# An antibody Fv against a Bacteroidales DUF4248 domain-containing protein

Target sequence: MKQEDKAILYSFKQLSMRYSPDLQPDSASKQLMRWVMYHPDLKQKLENAGWHKGARRLTPLMVELIYDSLGEP

Starting Fv, numbered sequentially along each chain: VH: QVQLVQSGAEVKKPGSSVKVSCKASGGNFRRARYSWVRQAPGQGLEWMGGILLLEDEINYAQKFQGRVTITADESTSTAYMELSSLRSEDTAVYYCARSRYFSYNFHFWGQGTLVTVSS VL: DIVMTQSPDSLAVSLGERATINCKSSQSLLDKIDNAFGVAWYQQKPGQPPKLLIYWASIRHSGVPDRFSGSGSGTDFTLTISSLQAEDVAVYYCQQTLVVPLTFGQGTKVEIK

Predicted structure:
């Protein structure tokens, strides 16, 4: 239970709103998805870590990949 | 972008203490781990301890337990490491290093602070 | 404490050739939550702080050239420089990132042959 809770750091929407706090949630999610898809390597790094386009849950590993590529929100 | 700037070099006598500062800019200060890693001349890297304000967490390597105190001041975004009862073998460059609050990968490093302990 | 042992202690490689640095841990570095290995690799040039190259054993830090790669599993990990450049002359350190106290390998000095 507690270990499983630690395995999910943010939802994709939660992280999106941290990057784009002035956008509505759906717009923030679309913006983060555009950044993931536009970045040269980020999509592939995320997929190698078990991420899929449309996945709602981000593990610590996935968040670290996003932060490394895009900077911290 | 995250930057870490440390206080200047120090020359100390055996038995005294030193307090090194590490000022962070960029990023969220509370949501990052600030670790202290030292390197004696010509030697490798040695982790001393670290602090995470988000969870009120401080950890020390057993070797330094009782001699090292790690603190942080959120209002100035500054982490500190104080090492007491200095000996000549404490002569080293002391680095602060920052990782994400959920990992120990040191993405950012300060420039280092040389501490020389001489009799 | 987890002991990290690098080999070789020093390595001389011709420009454009492959450099291989090994790192062995005294116990498994598997993070069961992320199903990945808690290993980082750093480059350090004289008078400079270490610079992160690889984290989670195989992920290249942003801005690190493609010639750097990390691999391995369990207790055995490798940093590879596929085509050594002059600017790659440095000391390289592995680190276990799994448990405190965090520990580093002793370092491997890479030079041009």
């Amino acid at each position: 239970m507690k270990q499983e809770d630690k395995a999910i750091l943010y939802s994709f929407k939660q992280l999106s709103m941290r990057y784009s706090p002035d956008l509505q949630p759906d717009s923030a999610s679309k913006q983060l998805m555009r950044w993931v898809m536009y970045h040269p390597d980020l999509k592939q790094k995320l997929e190698n870590a078990g991420w899929h386009k449309g996945a709602r849950r981000l593990t610590p590993l996935m968040v670290e990949l996003i932060y490394d590529s895009l900077g911290e929100p | 972008q995250v930057q870490l700037v440390q206080s200047g070099a120090e020359v100390k006598k055996p038995g005294s203490s030193v307090k090194v500062s590490c000022k962070a800019s960029g990023g969220n200060f509370r949501r990052a781990r600030y670790s202290w890693v030292r390197q004696a001349p010509g030697q490798g890297l040695e982790w001393m301890g670290g602090i995470l304000l988000l969870e009120d967490e401080i950890n020390y390597a057993q070797k330094f337990q009782g001699r090292v105190t790690i603190t942080a001041d959120e209002s100035t975004s500054t982490a500190y490491m104080e090492l007491s009862s200095l000996r000549s073998e404490d002569t080293a460059v002391y680095y602060c290093a920052r990782s994400r609050y959920f990992s120990y990968n040191f993405h950012f490093w300060g420039q280092g602070t040389l501490v020389t302990v001489s009799s | 404490d987890i002991v990290m042992t690098q080999s070789p202690d020093s390595l001389a490689v011709s420009l454009g050739e492959r450099a291989t640095i090994n790192c062995k841990s005294s116990q498994s570095l598997l993070d069961k939550i992320d199903n990945a290995f808690g290993v980082a690799w750093y480059q350090q040039k004289p008078g400079q702080p270490p610079k992160l190259l690889i984290y989670w054993a195989s992920i290249r830090h942003s801005g690190v050239p493609d010639r750097f790669s990390g691999s391995g599993s369990g207790t055995d990990f490798t940093l590879t420089i596929s085509s050594l450049q002059a600017e790659d002359v440095a000391v390289y350190y592995c680190q276990q990132t799994l448990v405190v106290p965090l520990t580093f390998g002793q370092g491997t000095k890479v030079e041009i042959k």

All structures here are computer models, and every effect on binding is predicted from them rather than measured.

## The light-chain loops

Round 1. Following light-chain D34→N, predicted binding to the target is enhanced. In CDR-L1, the aspartate rests against target L61; asparagine keeps that contact and adds a hydrogen bond to the L61 backbone. A neutral amide may suit this hydrophobic spot better than a charge. Elsewhere, heavy-chain Y101 moves from target L9 to Y10, while heavy-chain F102 leaves L9 and heavy-chain R31 loses its hydrogen bond to Y10. This variant becomes the template, the best design so far and the base for further changes.

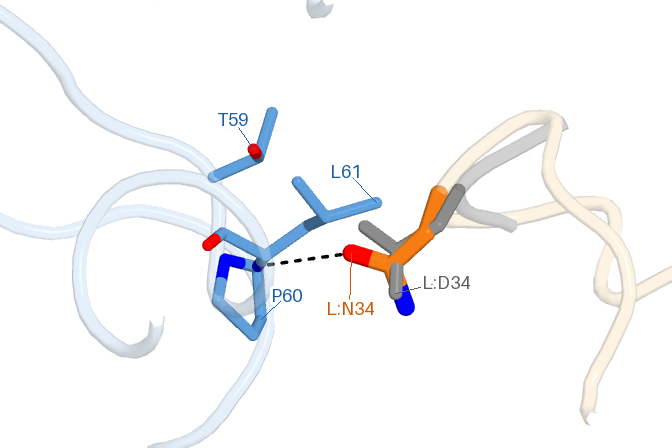
Light-chain D34→N, with the old side chain gray, the new one orange, and target T59, P60 and L61 blue. Only one of the repeated predictions is pictured each time, with dashes for its possible hydrogen bonds; a bond that most other predictions lack is treated as absent in the text.

Round 2. With light-chain I59→H, modelled binding stays about where it is. Either side chain lies against target L65 from CDR-L2, so this contact seems not to demand an aliphatic residue. The pose shifts, and light-chain R60 loses its backbone hydrogen bond with target K45 at no evident net cost. The template keeps I59.

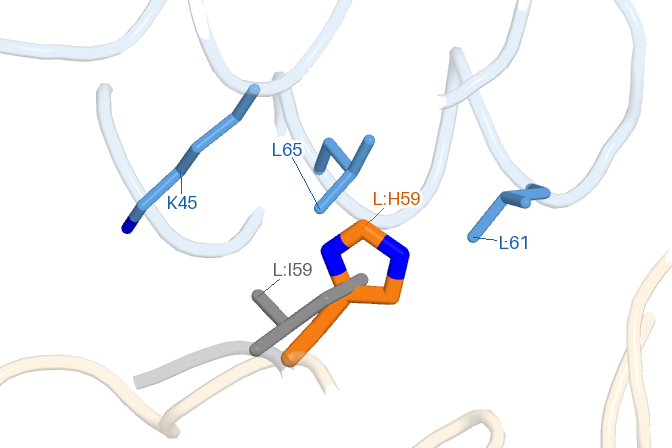
Light-chain I59→H with target K45, L61 and L65.

Round 3. Consider light-chain V99→Q, which is predicted to leave binding essentially alone. Neither residue makes a lasting target contact from this CDR-L3 position, which probably explains the indifference. The template keeps V99.

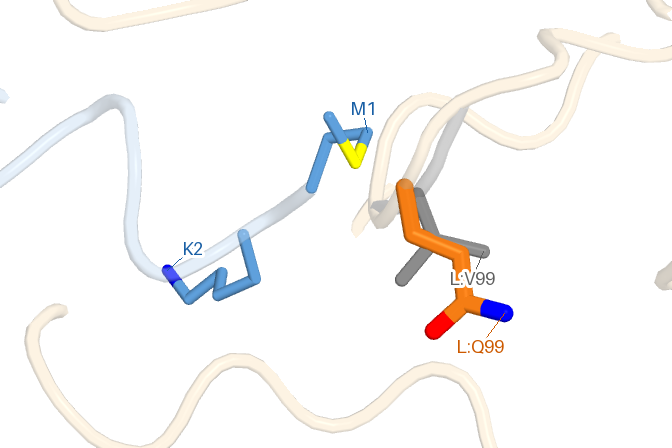
Light-chain V99→Q with target M1 and K2.

## The light-chain framework and the loops of both chains

Round 4. Following heavy-chain E55→L with light-chain Y55→N, I59→V and S62→N, the binder is expected to hold the target far less tightly. In the template, heavy-chain E55 in CDR-H2 forms a salt bridge with target K6, which leucine cannot do. Light-chain Y55, a framework residue, lies across target E64, L65 and D68 and hydrogen-bonds to D68. Beside it, light-chain I59 meets L65 and S62 makes a backbone hydrogen bond with D68. The variant cannot be placed reliably on the target, and no single change can be blamed. The template stands.

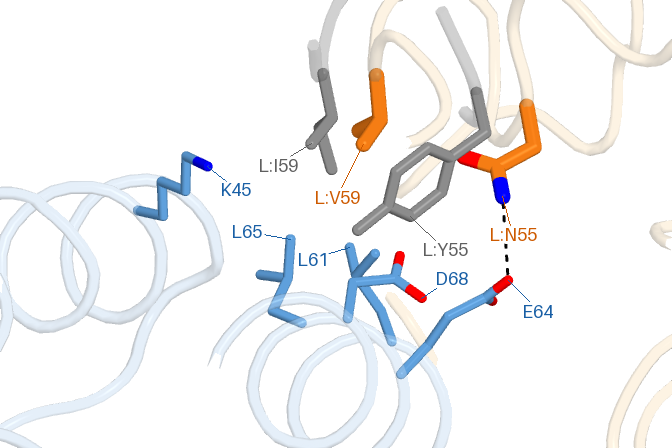
Light-chain Y55→N and I59→V with target K45, L61, E64, L65 and D68.

Round 5. Next comes light-chain Y55→D alone, and computed binding worsens sharply. No dependable bound arrangement emerges, so the new contacts are unknown. The likely problem is losing the broad ring that covers the target helix, perhaps compounded by a negative charge near target E64 and D68. The template keeps Y55.

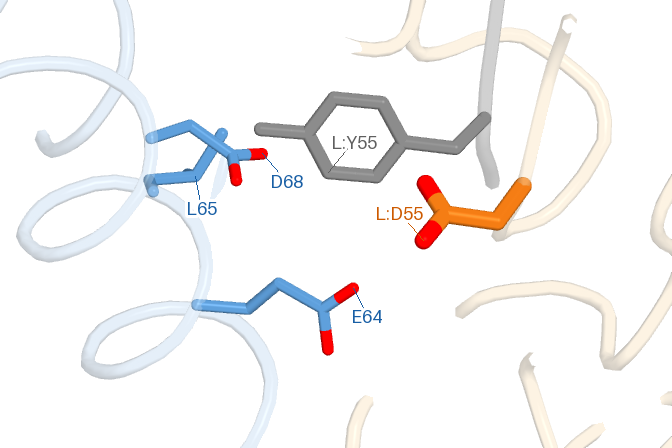
Light-chain Y55→D with target E64, L65 and D68.

Round 6. Introduced into the template, heavy-chain Y101→Q produces no clear change in predicted binding. This CDR-H3 tyrosine leans on target Y10 and hydrogen-bonds to it. Glutamine keeps only the hydrogen bond, while heavy-chain R100 gains contact with target E64. The ring appears dispensable, but the change is not carried forward.

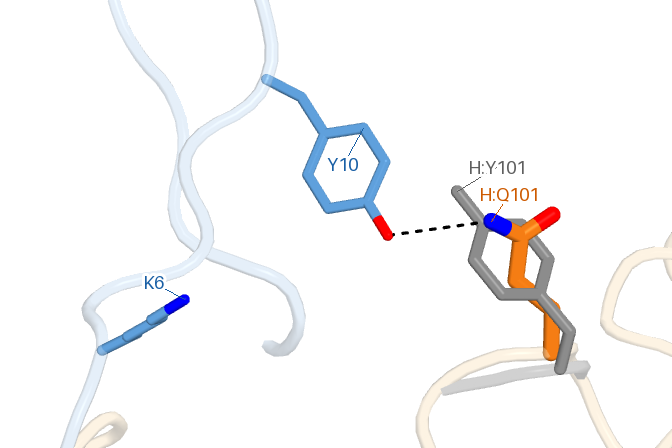
Heavy-chain Y101→Q with target K6 and Y10.

Round 7. Following heavy-chain N28→W and R98→K with light-chain Y55→E and R60→Q, predicted binding is greatly reduced. In the template, heavy-chain N28 in CDR-H1 only grazes target E72, heavy-chain R98 forms a salt bridge with it, and light-chain R60 has its backbone bond with target K45. The variant's position on the target is too uncertain to read. An acid in place of light-chain Y55 echoes round 5 and could account for the loss, though the other changes may contribute. None is kept.

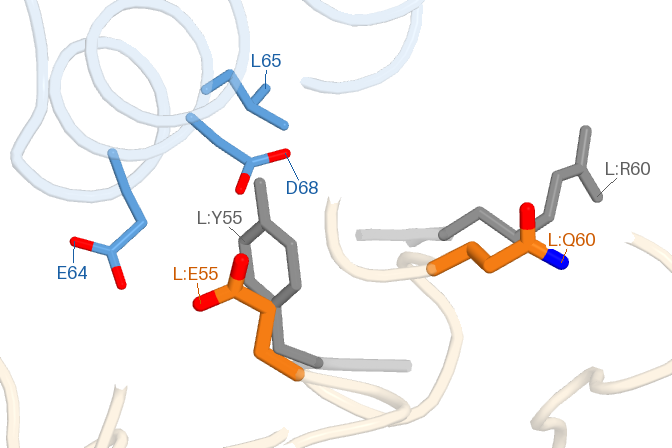
Light-chain Y55→E and R60→Q with target E64, L65 and D68.

Round 8. With heavy-chain L54→M and F102→V plus light-chain Y55→G and H61→L, modelled binding goes down. Heavy-chain position 54 has no stable target contact either way. At heavy-chain 102, valine retains phenylalanine's contacts with target Y10, P60, V63 and E64 but misses Y67. Both light-chain positions lose their hold, including their hydrogen bonds to target D68.

The pose shifts, and its new contacts, among them a salt bridge from heavy-chain R100 to target E64, may explain why the drop is milder than in round 5. The weakened grip on D68 is a plausible cause of the loss, but it is not isolated. The template stands.

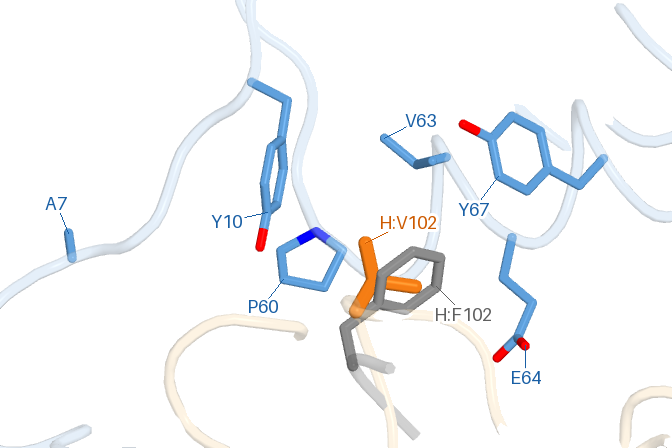
Heavy-chain F102→V with target A7, Y10, P60, V63, E64 and Y67.

## The tip of CDR-H3

Round 9. Consider heavy-chain Y101→G, which is predicted to improve binding. Glycine gives up the hydrogen bond and ring contact with target Y10 and merely brushes Y67. The binder resettles: heavy-chain R31 now meets target R18 and heavy-chain R100 meets D68, while heavy-chain F102 leaves P60, V63 and E64. These contacts do not obviously explain a gain. Since glutamine makes no difference here, glycine's small size or backbone freedom may be what allows a better fit. This variant becomes the template.

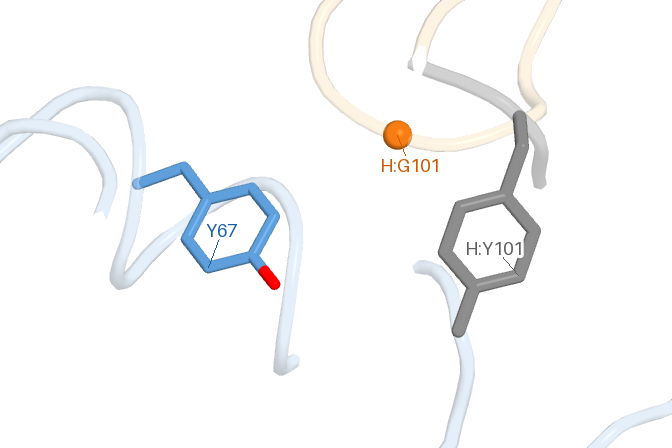
Heavy-chain Y101→G with target Y67, the old binder laid onto the new pose.

Round 10. Following heavy-chain S103→T, the binder is expected to hold the target about as tightly as the template does. Both hydroxyls hydrogen-bond to target E64, and threonine adds close contact with P60 and E64 to no apparent benefit. The shared hydroxyl is probably the useful part. The template keeps S103.

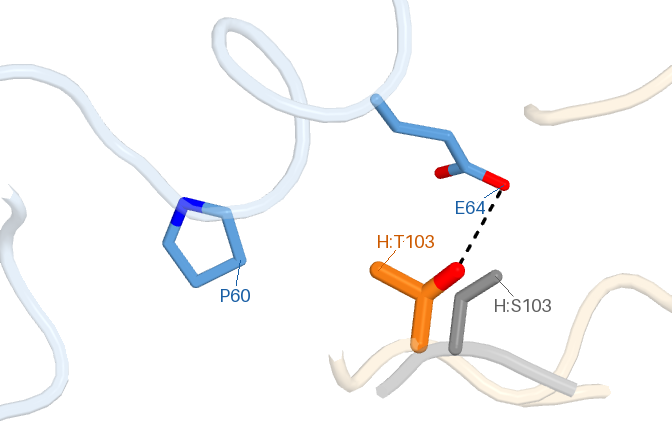
Heavy-chain S103→T with target P60 and E64.

Round 11. Here heavy-chain R100→Y and F102→V come with light-chain I33→T and V100→L, and computed binding improves. At heavy-chain 100, tyrosine lies against target Y67, D68 and E72 as arginine does, without the salt bridge to E72. At heavy-chain 102, phenylalanine's contact with target I8 gives way to valine's with P60. Light-chain position 33 only skims the target before and after, and light-chain position 100 has no regular contact.

A flat ring beside target Y67 and a compact hydrophobic group on P60 are chemically reasonable, but the gain belongs to the set. All four changes enter the template.

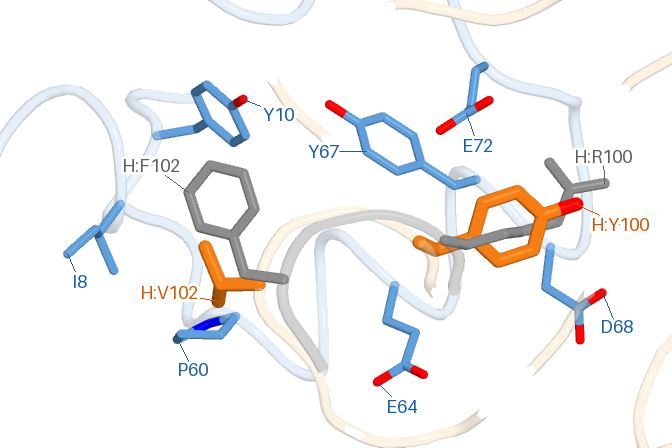
Heavy-chain R100→Y and F102→V with target I8, Y10, P60, E64, Y67, D68 and E72.

## The light chain along the E64–D68 helix

Round 12. Introduced into the template, light-chain Y55→K produces a large predicted loss of binding. Lysine forms a salt bridge with target D68 but gives up tyrosine's close fit over E64, L65 and D68. Heavy-chain H107 also trades its side-by-side contact with D68 for one with E64. Since both charges fare badly at this position, shape seems to count for more than charge pairing. The template keeps Y55.

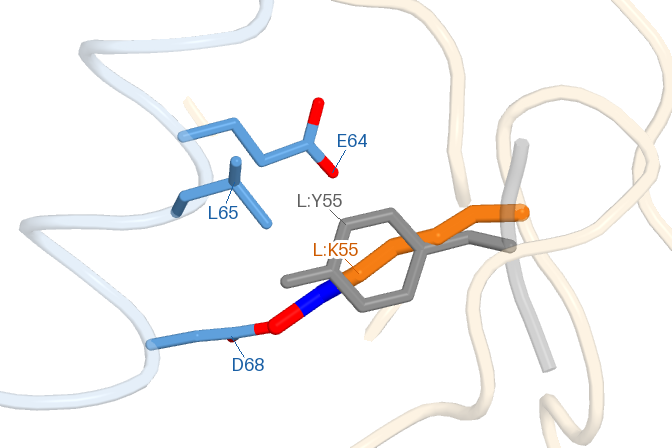
Light-chain Y55→K with target E64, L65 and D68.

Round 13. Following light-chain Y55→H, modelled binding is strongly reduced. Histidine touches and hydrogen-bonds to both target E64 and D68, but it misses L65. Heavy-chain H107 shifts as in round 12, and light-chain I59 gains contact with target K45. Hydrogen bonding seems unable to replace the larger ring's coverage, which no modelled substitute extends to L65. Y55 stays.

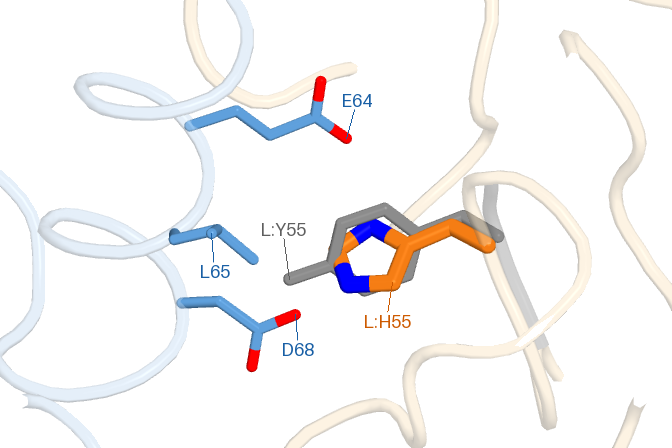
Light-chain Y55→H with target E64, L65 and D68.

Round 14. With light-chain H61→K, predicted binding stays put. The hydrogen bond from this CDR-L2 position to target D68 becomes a salt bridge. Either polar partner appears to serve, perhaps because the cost of stripping water from the charges offsets their attraction. The template keeps H61.

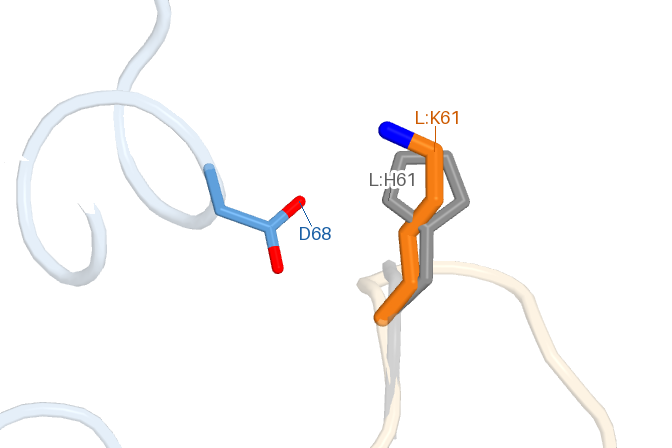
Light-chain H61→K with target D68.

Round 15. Consider heavy-chain N105→R with light-chain Y55→V, I59→W and R60→H, which together are predicted to worsen binding greatly. Heavy-chain R105 turns a hydrogen bond with target E64 into a salt bridge, and light-chain W59 reaches beyond target L61 and L65 to N48 and A49. Light-chain position 60 stays marginal. However, light-chain V55 meets only E64, and light-chain N34 loses its hold on L61. Losing the tyrosine could suffice, so the other changes cannot be judged individually. The template stands.

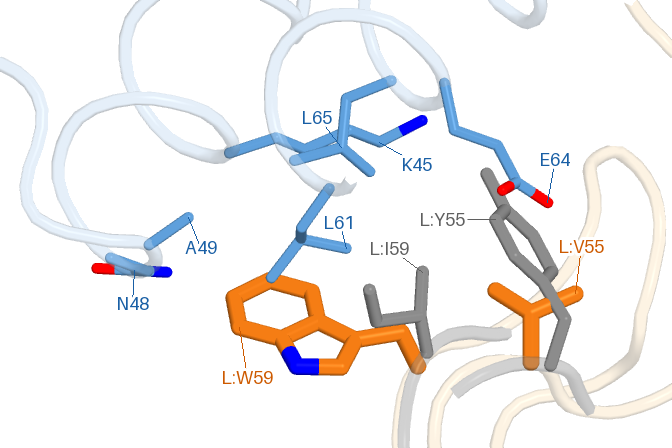
Light-chain I59→W and Y55→V with target K45, N48, A49, L61, E64 and L65, the old binder laid onto the new pose.

## CDR-H3 and CDR-L1 along the P60–E64 stretch

Round 16. Following heavy-chain N105→G, the binder is expected to hold the target much less tightly. The asparagine sits against target E64 and hydrogen-bonds to it; with glycine, no trustworthy complex emerges. The amide probably anchors CDR-H3 on that carboxylate, and glycine may also loosen the loop. The template keeps N105.

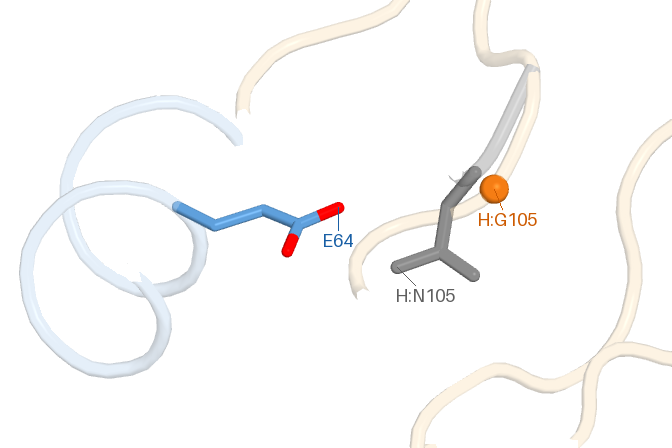
Heavy-chain N105→G with target E64, the variant laid onto the earlier design's pose.

Round 17. This round combines heavy-chain S103→T and H107→K with light-chain N34→D and V99→Q, and computed binding worsens sharply. Heavy-chain T103 and light-chain Q99 behave as in their neutral single rounds. Heavy-chain K107 forms salt bridges with target E64 and D68, where histidine hydrogen-bonds to E64 and rests on D68. Light-chain D34 reverses round 1, though here it keeps the backbone bond to target L61 and adds a hydrogen bond to T59.

Meanwhile, light-chain Y55 loses its close fit against target L65 and D68, and light-chain H61 loses its bond to D68. The lysine may disturb these neighbours and the restored acid may add to the cost, but their shares are unresolved. Nothing is kept.

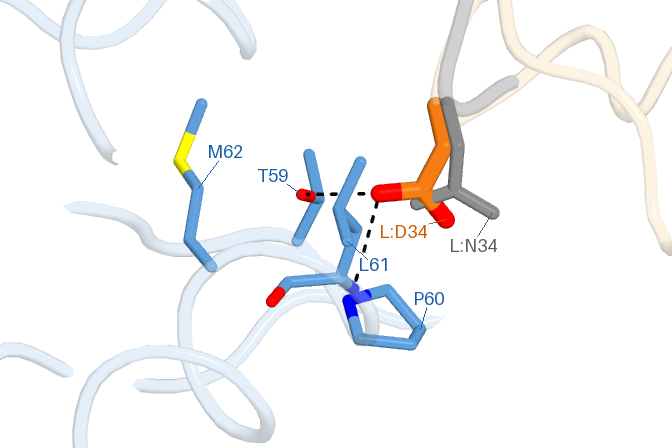
Light-chain N34→D with target T59, P60, L61 and M62.

Round 18. Introduced into the template, heavy-chain V102→I produces no appreciable change in predicted binding. Both branched hydrophobic side chains rest on target P60, and the extra carbon finds no new partner. The template keeps V102.

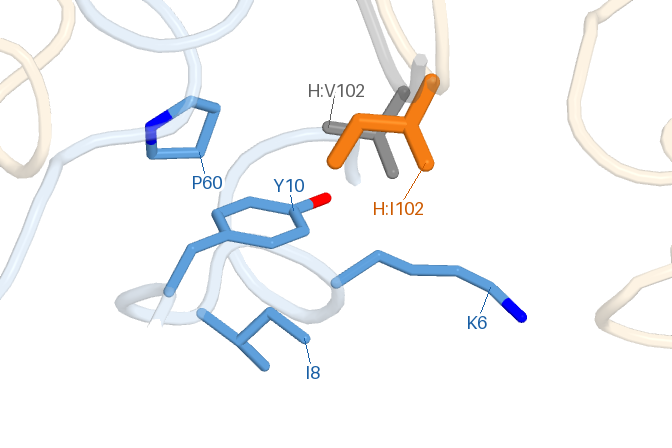
Heavy-chain V102→I with target K6, I8, Y10 and P60.

## The whole interface

The best design overall comes from round 11. It carries heavy-chain R100→Y, Y101→G and F102→V with light-chain I33→T, D34→N and V100→L. It is predicted to bind far better than the start, and its interface is modelled with confidence.

Final sequence: VH: QVQLVQSGAEVKKPGSSVKVSCKASGGNFRRARYSWVRQAPGQGLEWMGGILLLEDEINYAQKFQGRVTITADESTSTAYMELSSLRSEDTAVYYCARSYGVSYNFHFWGQGTLVTVSS VL: DIVMTQSPDSLAVSLGERATINCKSSQSLLDKTNNAFGVAWYQQKPGQPPKLLIYWASIRHSGVPDRFSGSGSGTDFTLTISSLQAEDVAVYYCQQTLVLPLTFGQGTKVEIK

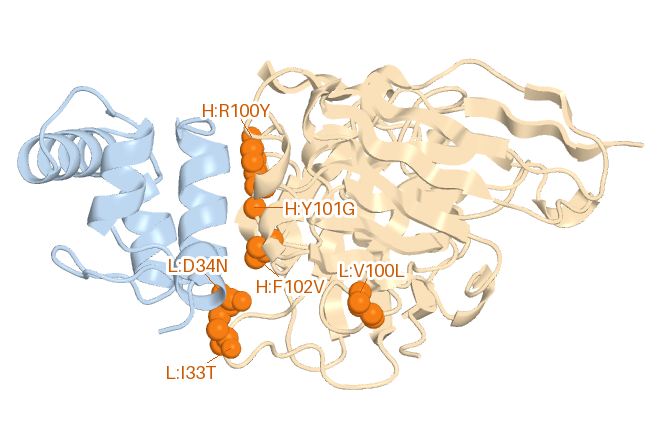
The final complex, with the target pale blue, the binder pale orange and the side chains that differ from the start as orange spheres.

The predictions favor a binder centred on the target helix from P60 to D68. The firmest preferences are tyrosine at light-chain 55, spanning target E64, L65 and D68, and asparagine at heavy-chain 105, bonded to E64. Mostly neutral hydrogen-bonding groups complete this core: heavy-chain S103 and H107 and light-chain W56 for target E64, and light-chain H61 and S62 for D68.

Around the core, the models favor a neutral amide at light-chain 34 beside target L61, and glycine at heavy-chain 101. Valine or isoleucine at heavy-chain 102 suits target P60, and light-chain I59 covers L61 and L65, with histidine tolerated there in an earlier template. Heavy-chain Y100 lies over target Y67, D68 and E72, and heavy-chain R98 pairs with E72, though neither is tested alone.

The predictions argue against replacing light-chain Y55, even with histidine, and against removing the heavy-chain N105 side chain. They also discourage adding positive charge simply because the helix is acidic: no variant with a new salt bridge to target E64 or D68 improves modelled binding.